Two folded proteins recognize each other through a patch where greasy side chains must find greasy partners, charges must find opposite charges, and exposed backbone must find something to hydrogen-bond with. The site considered here asks for all three at once, on a small surface built from helices and loops. The target is a DUF6171 family protein from Eubacteriales, and the binder is a 93-residue helical miniprotein. Every structure described here is computed, and every verdict on binding comes from how a structure prediction model scores the interface; nothing has been measured.

Target sequence: MKYICKRCMVFQEDEAELLPKIQSYIDTLDNSIKVHETIYQERLQHCENCSDLINGICKHCGCFVLVRAIKRKLHCPHPKLPKW

Starting binder sequence: SKEEVKDFFDTIVNIFKNFKKWFVDEKDRKIKKLKKIAKSLFRRLPSQALEILKSGDDDIDEEALEKFMKDMREFMKVLRKAYLLMLENELKN

Structure prediction before any mutation:
Amino acid sequence: MKYICKRCMVFQEDEAELLPKIQSYIDTLDNSIKVHETIYQERLQHCENCSDLINGICKHCGCFVLVRAIKRKLHCPHPKLPKW
Amino acid sequence: SKEEVKDFFDTIVNIFKNFKKWFVDEKDRKIKKLKKIAKSLFRRLPSQALEILKSGDDDIDEEALEKFMKDMREFMKVLRKAYLLMLENELKN
Repeated sequence: MKYICKRCMVFQEDEAELLPKIQSYIDTLDNSIKVHETIYQERLQHCENCSDLINGICKHCGCFVLVRAIKRKLHCPHPKLPKW
Repeated sequence: SKEEVKDFFDTIVNIFKNFKKWFVDEKDRKIKKLKKIAKSLFRRLPSQALEILKSGDDDIDEEALEKFMKDMREFMKVLRKAYLLMLENELKN
């Protein structure tokens, strides 16, 4: 994972504990359900700039954006103005 | 710092508003236990934050600030641990 969402890593140990587990989850997912890395990074940039991102969690869906953004069939959960 | 406390307080309030969405219909015993711990921590955090924010800028109780940061850190760890377990359960199915 080249891009690290800084607003997703609130505490120093999050990079040591949260990121490896999310990466392992993503690596285990079937490639058919994942977006390409470039699209993933673009989605994360939109979330990084979004006022509805709260400690790595989008208030509209209640999911970690690091997990939601990798899934091909999902899109930004904003009901009126989805960013991706 | 008081600004960091305010940011975490606002974060906690918004997370509480969406808390049910994270664990709807979850039956895993480990996740239920983590939810219970998270709820207990959540109930203490707003009053701790308000106590710090009510003090003057130069009179911030360092012990109260440290306790708030410790409890906030633990709250976020518990929530993230529960969410990661839900992801692991998803992969098993």

On the target, helical residues such as Asp14, Leu18, Lys21 and Tyr25 lie beside loops that carry Phe11, Ile54, Asn55, Ile57, Phe64 and the stretch from Lys59 to Gly62. The binder approaches with its first and third helices. At the outset the model finds no placement it trusts, so the starting contacts are unknown. Each variant below changes the best design so far, and replaces it only if predicted to bind better.

The first variant carries two substitutions on the binder's third helix, Lys77Phe and Arg80Lys. With no reliable starting pose, what the old residues touch cannot be said. The pair is predicted to improve binding, and it becomes the best design so far. Phe77 now rests against target Leu18, while Lys80 lies against Leu18, Asn55, Ile57 and Phe64 and hydrogen-bonds to the backbone of Asn55. A plausible reason is that the aromatic ring adds greasy contact, although the two effects cannot be separated.

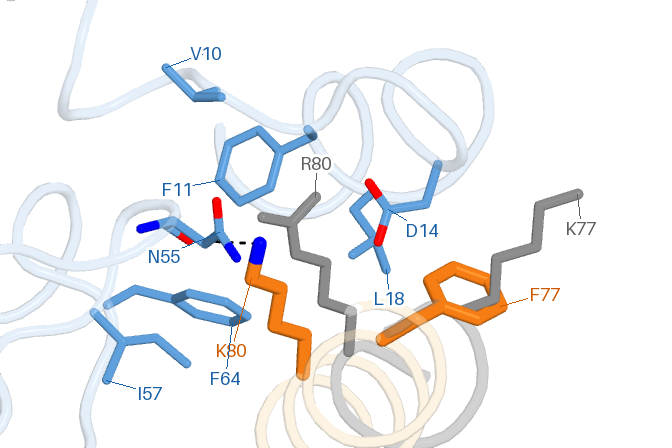
Close-up of Lys77Phe and Arg80Lys near target residues Leu18, Asn55, Ile57 and Phe64, with the old side chains gray, the new ones orange and the target's residues blue. Here and below, any dashes link polar atoms that lie close in one sampled model; the discussion ignores those that don't recur across predictions.

The next variant combines Phe8Tyr on the first helix with Arg73Lys on the third. Neither original side chain holds a lasting contact with the target. Computed binding stays level, and the best design so far is kept. Tyr8 still finds no stable partner, and Lys73 only grazes Gln12 and Glu15. Both changes are conservative and sit where little is at stake, which probably explains the flat result.

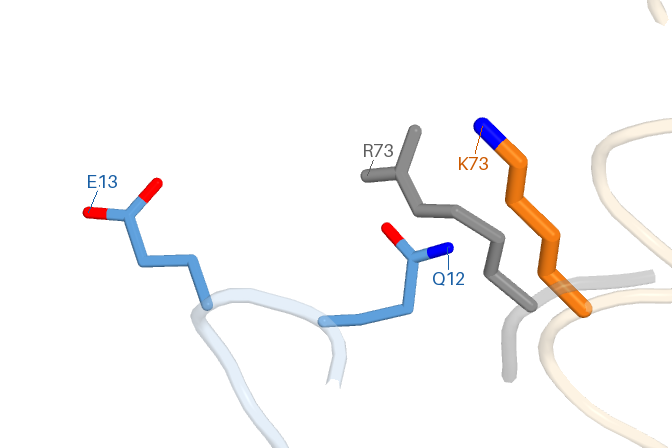
Close-up of Arg73Lys near target residues Gln12 and Glu13.

Leu84Val and Glu88Ile come next, both on the third helix. Leu84 packs against target Lys21, and Glu88 makes only slight contact with the same lysine. The predicted effect is neutral, so the design carried forward does not change. Val84 reaches Leu18, Lys21 and Ile22, and Ile88 still just brushes Lys21, but binder Glu90 loses its salt bridge with target Lys71. The gained packing and the lost charge pair may offset each other.

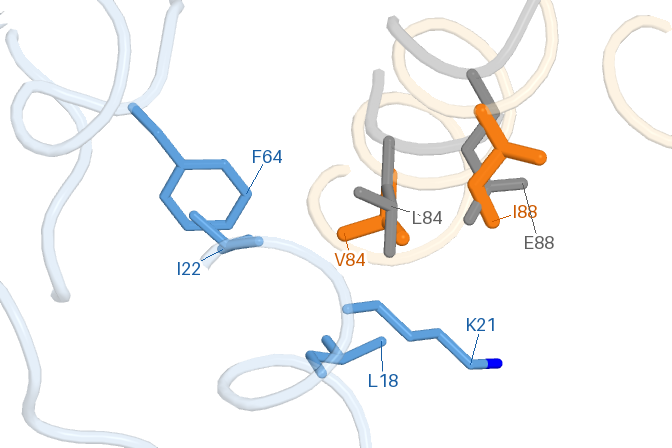
Close-up of Leu84Val and Glu88Ile near target residues Leu18, Lys21, Ile22 and Phe64.

Another variant pairs Phe77Asn with Tyr83Phe. Phe77 packs on target Leu18; Tyr83 lies against Cys63 and Phe64. Computed binding goes down, and the variant is dropped. Asn77 has no lasting contact, Phe83 touches Ile22, Phe64 and Val67, and the whole binder shifts. Lys80 gains a salt bridge with Asp14 but gives up its hydrogen bond to the backbone of Asn55, and Ile15 leaves Lys59. The lost contacts may outweigh the new ones, but which substitution drives the shift is unclear.

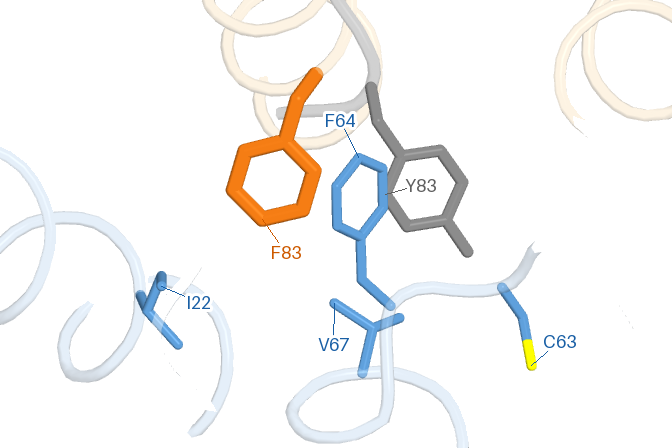
Close-up of Tyr83Phe near target residues Ile22, Cys63, Phe64 and Val67.

The following variant has Arg73Ala and Glu88Gln. Arg73 has no stable target contact, and Glu88 only skims Lys21. The variant is predicted to bind far worse, and the earlier design stands. The model loses confidence in any placement, so there are no new contacts to read. The old ones are too slight to explain so large a drop.

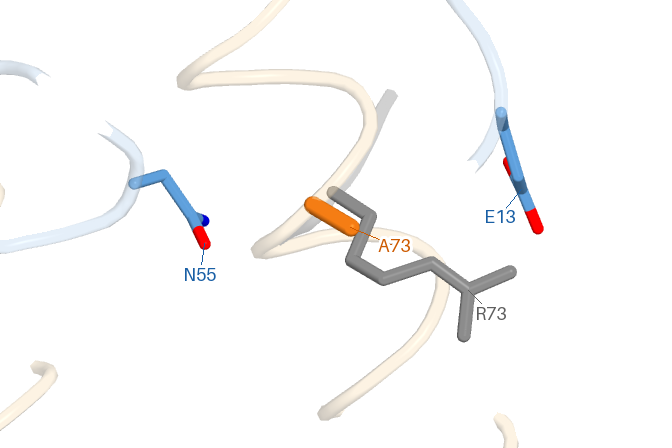
Close-up of Arg73Ala, laid onto the earlier design's pose, near target residues Glu13 and Asn55.

Three substitutions arrive together in the next variant: Phe8Ile, Asn18Val and Lys80Thr. Phe8 has no lasting contact, Asn18 packs on target Cys61, and Lys80 spans Leu18, Asn55, Ile57 and Phe64 with its hydrogen bond to the Asn55 backbone. The set is predicted to impair binding and is not kept. No trustworthy pose remains. Threonine is shorter than lysine and uncharged, so it probably cannot cover the same ground, though the other two changes may share the blame.

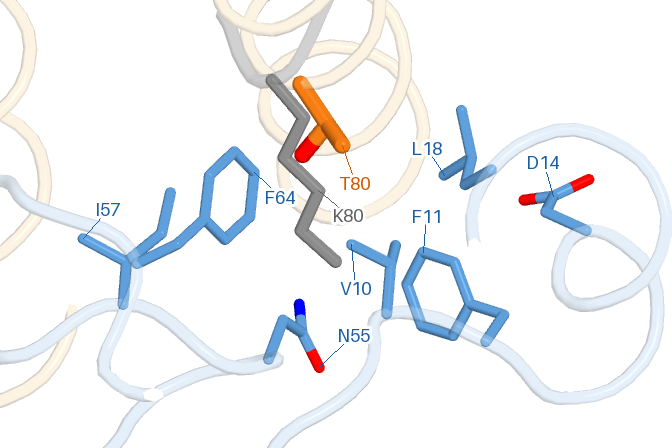
Close-up of Lys80Thr near target residues Leu18, Asn55, Ile57 and Phe64.

Leu91Glu is tested alone. Near the end of the third helix, Leu91 packs against target Tyr25 and Thr28. The predicted effect is strongly negative, and the best design so far remains in place. The model can no longer place the binder with confidence. Here the single substitution is responsible, and the likely cause is a negative charge where a greasy side chain had been packing.

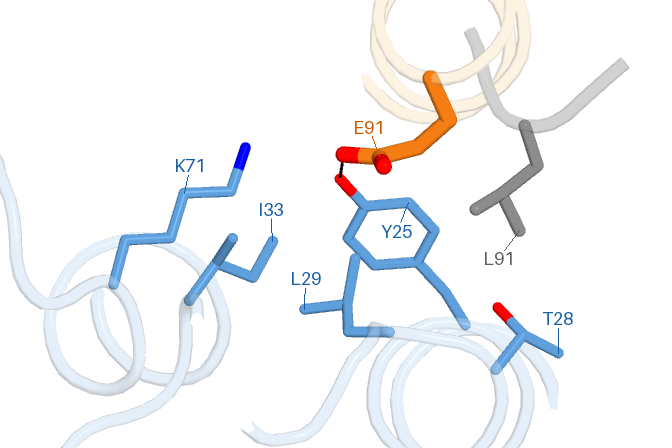
Close-up of Leu91Glu near target residues Tyr25 and Thr28.

The next variant joins Thr11Ala on the first helix to Tyr83Leu on the third. Thr11 packs on target Ile54 and Lys59, and Tyr83 on Cys63 and Phe64. Computed binding goes up, and this variant becomes the best design so far. Ala11 keeps both of its partners, and Leu83 stays on Phe64. Around them, Asn14 reaches Lys59, Ile15 reaches Ile54 and Leu87 reaches Phe64, while the Glu90 salt bridge with Lys71 is lost. Smaller, wholly nonpolar side chains may let the helices settle closer, but the pair must share the credit.

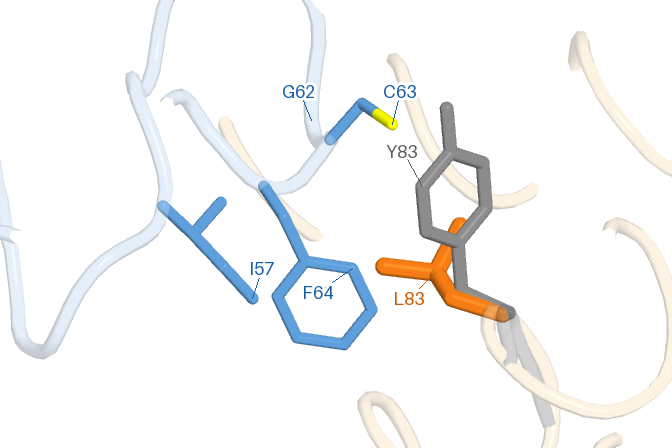
Close-up of Tyr83Leu near target residues Cys63 and Phe64.

Two tyrosines are then introduced, Asn18Tyr and Leu87Tyr. Asn18 hydrogen-bonds to the backbone of target Lys59 and His60 and packs on Cys61; Leu87 packs on Tyr25, Phe64 and Val67. The variant is predicted to bind much worse and goes no further. Its pose is no longer reliable. Tyrosine is far bulkier than asparagine and larger than leucine, so crowding is a reasonable guess at one or both positions.

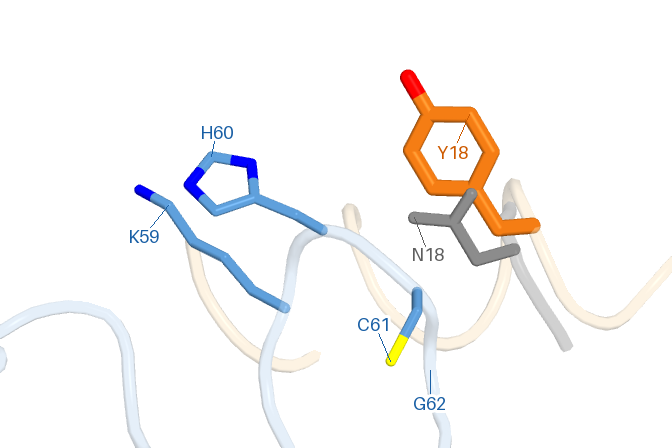
Close-up of Asn18Tyr, laid onto the earlier design's pose, near target residues Lys59, His60, Cys61 and Gly62.

Trp22Arg is another lone substitution, on the first helix. Trp22 hydrogen-bonds to the backbone of target Cys61 and packs on Cys63. Predicted binding falls sharply, and the tryptophan stays. No dependable pose survives. The positive charge that arginine brings is the likeliest culprit, since nothing in the old contacts offers it an acidic partner.

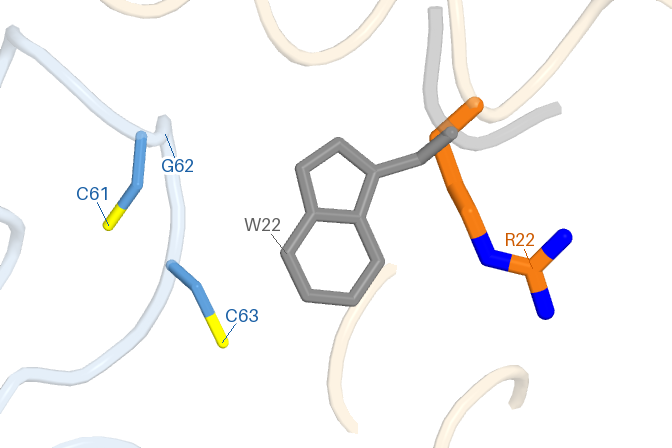
Close-up of Trp22Arg, laid onto the earlier design's pose, near target residues Cys61, Gly62 and Cys63.

The same position is changed again, by itself, in Trp22Gln. The starting contacts are those just described: the Cys61 backbone and Cys63. This time the substitution is predicted to improve binding, and it is carried forward. Gln22 hydrogen-bonds to the backbone of both Cys61 and Gly62, and Glu90 regains its salt bridge with Lys71. A neutral, polar side chain seems to suit this stretch of exposed backbone.

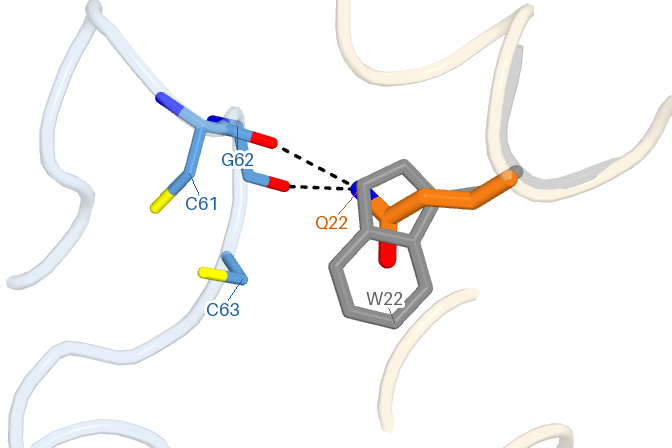
Close-up of Trp22Gln near target residues Cys61, Gly62 and Cys63.

Asn18His, Arg73Gln and Phe77Arg form the next variant. Asn18 hydrogen-bonds to the backbone of target Lys59 and His60 and packs on Cys61, Arg73 packs on Gln12, and Phe77 on Glu15 and Leu18. The trio is predicted to bind better, making it the best design so far. His18 hydrogen-bonds to the backbone of His60 and packs on His60, Cys61 and Gly62, whereas Gln73 and Arg77 have no lasting contact. Leu84 gains Leu18, and Glu90 exchanges its Lys71 salt bridge for packing on Tyr25. Histidine's ring, both polar and flat, may account for part of the gain.

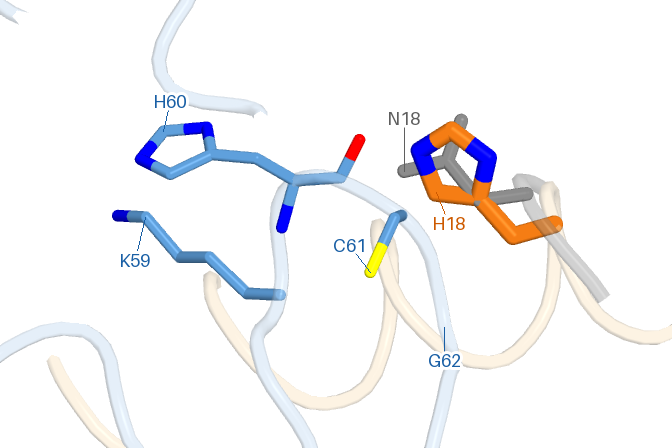
Close-up of Asn18His near target residues Lys59, His60, Cys61 and Gly62.

The third helix then takes Val78Thr, Leu84Ala and Glu88Met. Val78 has no stable contact, Leu84 packs on target Leu18 and Lys21, and Glu88 barely meets Lys21. Computed binding drops steeply, and none of the three is retained. The interface is no longer placed with confidence. Alanine is probably too small to replace leucine against Leu18, although the variant does not isolate that change.

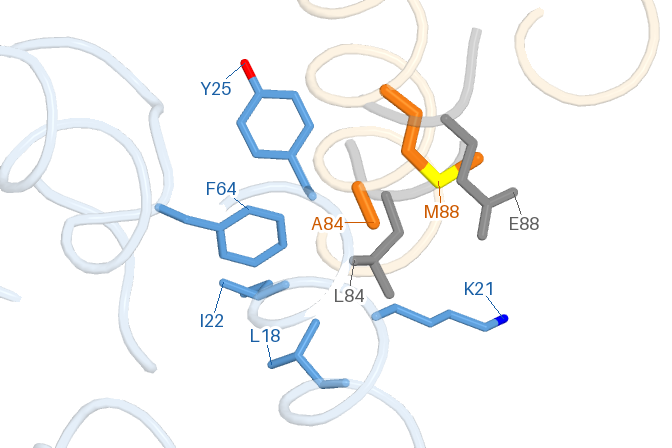
Close-up of Leu84Ala and Glu88Met, laid onto the earlier design's pose, near target residues Leu18 and Lys21.

His18Gln, Gln22Val and Arg77Met follow. His18 holds the His60 backbone and packs on target His60, Cys61 and Gly62; Gln22 hydrogen-bonds to the Gly62 backbone; Arg77 has no lasting contact. The combination is predicted to impair binding severely, so the previous design persists. Confidence in the pose disappears. Glutamine lacks histidine's ring and valine's side chain cannot hydrogen-bond, so the grip on the loop may loosen at two points together.

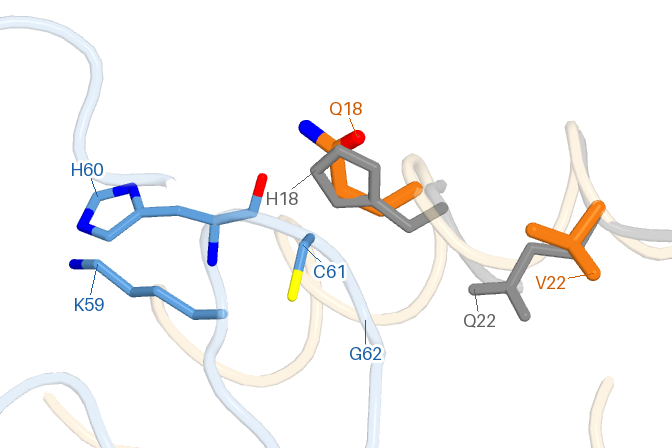
Close-up of His18Gln and Gln22Val, laid onto the earlier design's pose, near target residues His60, Cys61 and Gly62.

Another set of three is Phe8Leu, Lys80Arg and Glu88Met. Phe8 now packs on target Ile54; Lys80 touches Leu18, Ile57 and Phe64 and hydrogen-bonds to the Asn55 backbone; Glu88 has a marginal contact with Lys21. The predicted effect is positive, and the variant becomes the best design so far. Leu8 stays on Ile54 and Met88 packs on Lys21. Arg80 forms a salt bridge with Asp14, hydrogen-bonds to the backbone of Cys8 and Asn55, and packs on Phe11, Ile57 and Phe64. Leu87 loses Phe64 and Glu90 loses its packing on Tyr25. Arginine's larger charged group probably helps it serve so many partners, but the credit is shared.

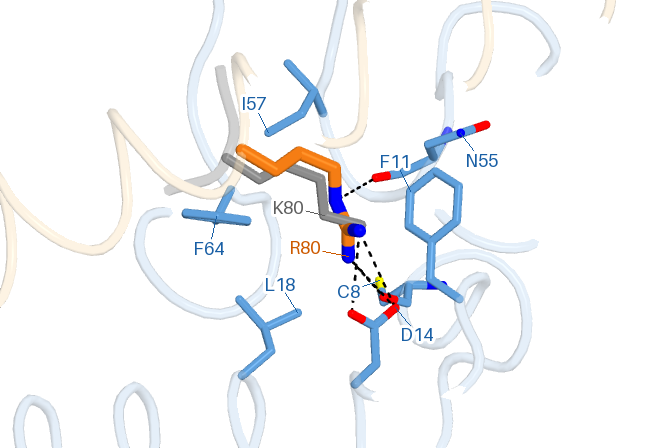
Close-up of Lys80Arg near target residues Cys8, Phe11, Asp14, Asn55, Ile57 and Phe64.

Ile15Arg and Leu83Ala are tried together. Ile15 packs on target Ile54, Ile57 and Lys59, and Leu83 on Phe64. Binding is predicted to be far weaker, and both original residues remain. The model finds no convincing pose. Arginine would bring a positive charge among isoleucines and beside a lysine, a likely source of trouble, while alanine offers Phe64 less to pack against.

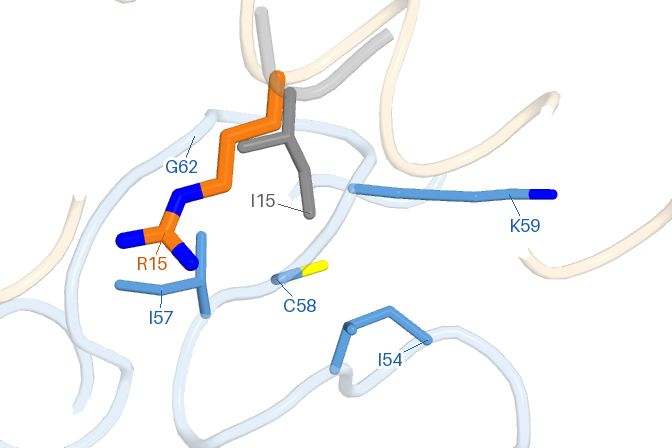
Close-up of Ile15Arg, laid onto the earlier design's pose, near target residues Ile54, Ile57 and Lys59.

Next come Asn14Ser and Gln22Phe on the first helix. Asn14 packs on target Lys59, and Gln22 hydrogen-bonds to the Gly62 backbone. Predicted binding is essentially unchanged, so the existing design is kept. Ser14 hydrogen-bonds to the Lys59 backbone, Phe22 packs on Gly62, and Glu90 loses a hydrogen bond to Tyr25. Packing and hydrogen bonding appear to trade off evenly here.

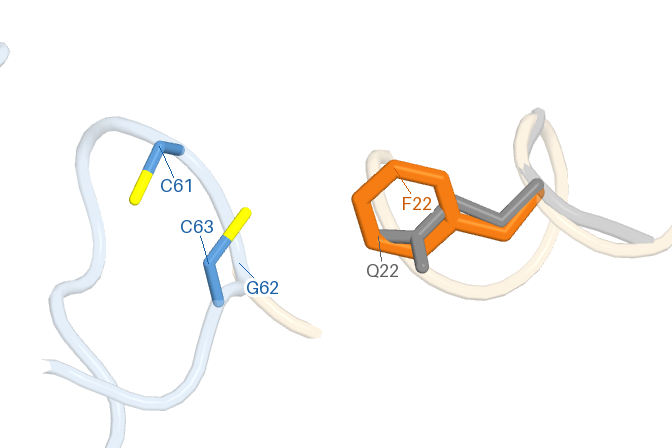
Close-up of Gln22Phe near target residues Cys61, Gly62 and Cys63.

His18Phe, Arg80Met and Leu83Ile make up a further variant. His18 holds the loop at His60, Cys61 and Gly62, Arg80 pairs with target Asp14 and hydrogen-bonds to the backbone of Cys8 and Asn55, and Leu83 packs on Phe64. The computed result is much worse, and the variant is rejected. Its pose cannot be trusted. Methionine has no charge to offer Asp14, and phenylalanine cannot hydrogen-bond through its side chain, so lost polar contacts are the probable cause.

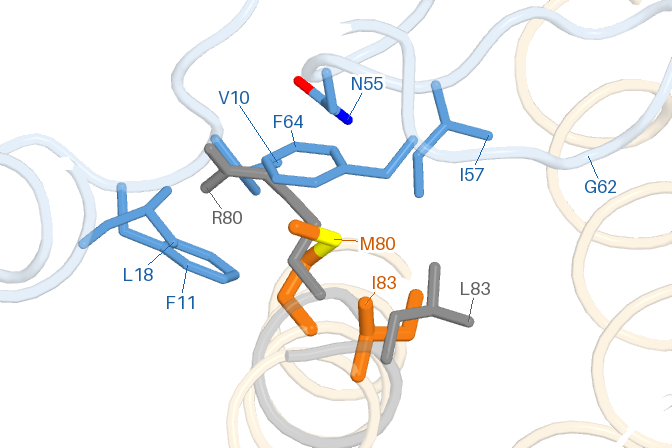
Close-up of Arg80Met and Leu83Ile near target residues Phe11, Asn55, Ile57 and Phe64.

The last variant pairs Arg80His with Leu84Asp. Arg80 has the contacts just listed, and Leu84 packs on target Leu18, Lys21 and Phe64. Predicted binding again declines by a wide margin, and the best design so far is unchanged. No confident placement is left. Aspartate puts a negative charge against Leu18 and Phe64, and histidine is shorter than arginine; either could be responsible.

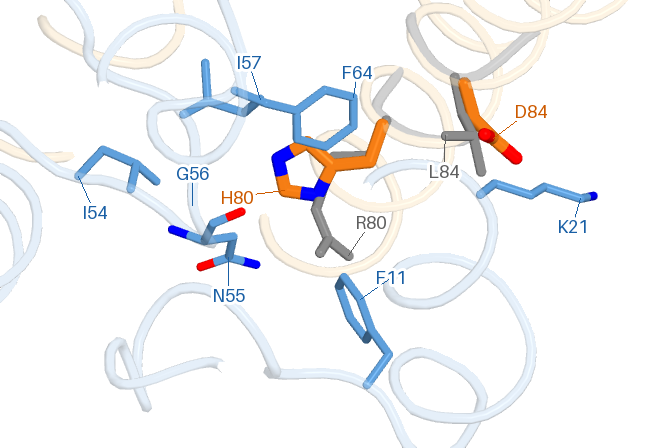
Close-up of Arg80His and Leu84Asp, laid onto the earlier design's pose, near target residues Phe11, Asn55, Ile57 and Phe64.

The overall best is therefore the variant that introduced Phe8Leu, Lys80Arg and Glu88Met. It is predicted to bind far better than the starting design, with a confident interface. Position 80 has returned to its original arginine, now in a changed setting.

Final binder sequence: SKEEVKDLFDAIVNIFKHFKKQFVDEKDRKIKKLKKIAKSLFRRLPSQALEILKSGDDDIDEEALEKFMKDMQEFMRVLRKALLLMLMNELKN

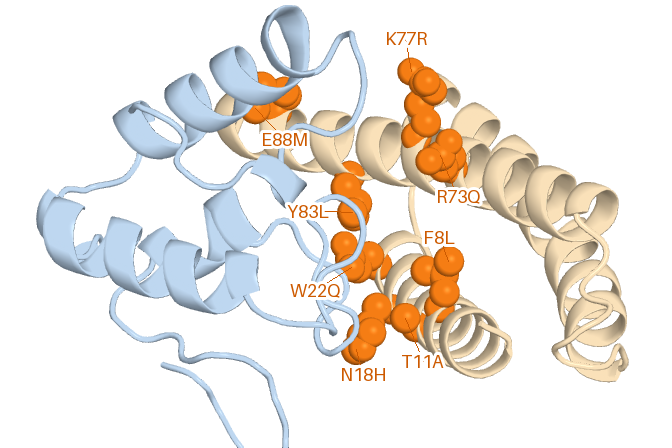
The whole final complex, with the target pale blue, the binder pale orange and the side chains that differ from the start shown as orange spheres.

What does this target want from a binder? On the third helix, the predictions favor a greasy strip. Leu84, Leu87 and Leu91 cover Leu18, Tyr25 and neighboring residues, and Leu83 meets Phe64. A negative charge at 91 is harmful on its own; aspartate or alanine at 84, and alanine or isoleucine at 83, appear only in losing combinations. Valine at 84 is tolerated alongside another change.

Position 80 favors a long, positively charged side chain that can reach Asp14 and the Asn55 backbone. Lysine and arginine both occur in improved designs, whereas threonine, methionine and histidine occur only in losing ones, always with other substitutions.

On the first helix, Ile15 supplies nonpolar contact with Ile54 and Ile57, helped by small or greasy residues at 8 and 11. Position 18 favors a side chain that can hydrogen-bond to the loop backbone and still fit, as asparagine and histidine do. Position 22 gives the cleanest comparison: glutamine improves on tryptophan, and arginine is strongly disfavored. Phenylalanine there is tolerated in company.

Positions 73, 77 and 88 remain uncertain, because their results vary with the accompanying changes. The safest course the predictions support is to keep charge out of the greasy strip, keep a long positive side chain near Asp14, and give the Lys59 to Gly62 loop neutral polar partners.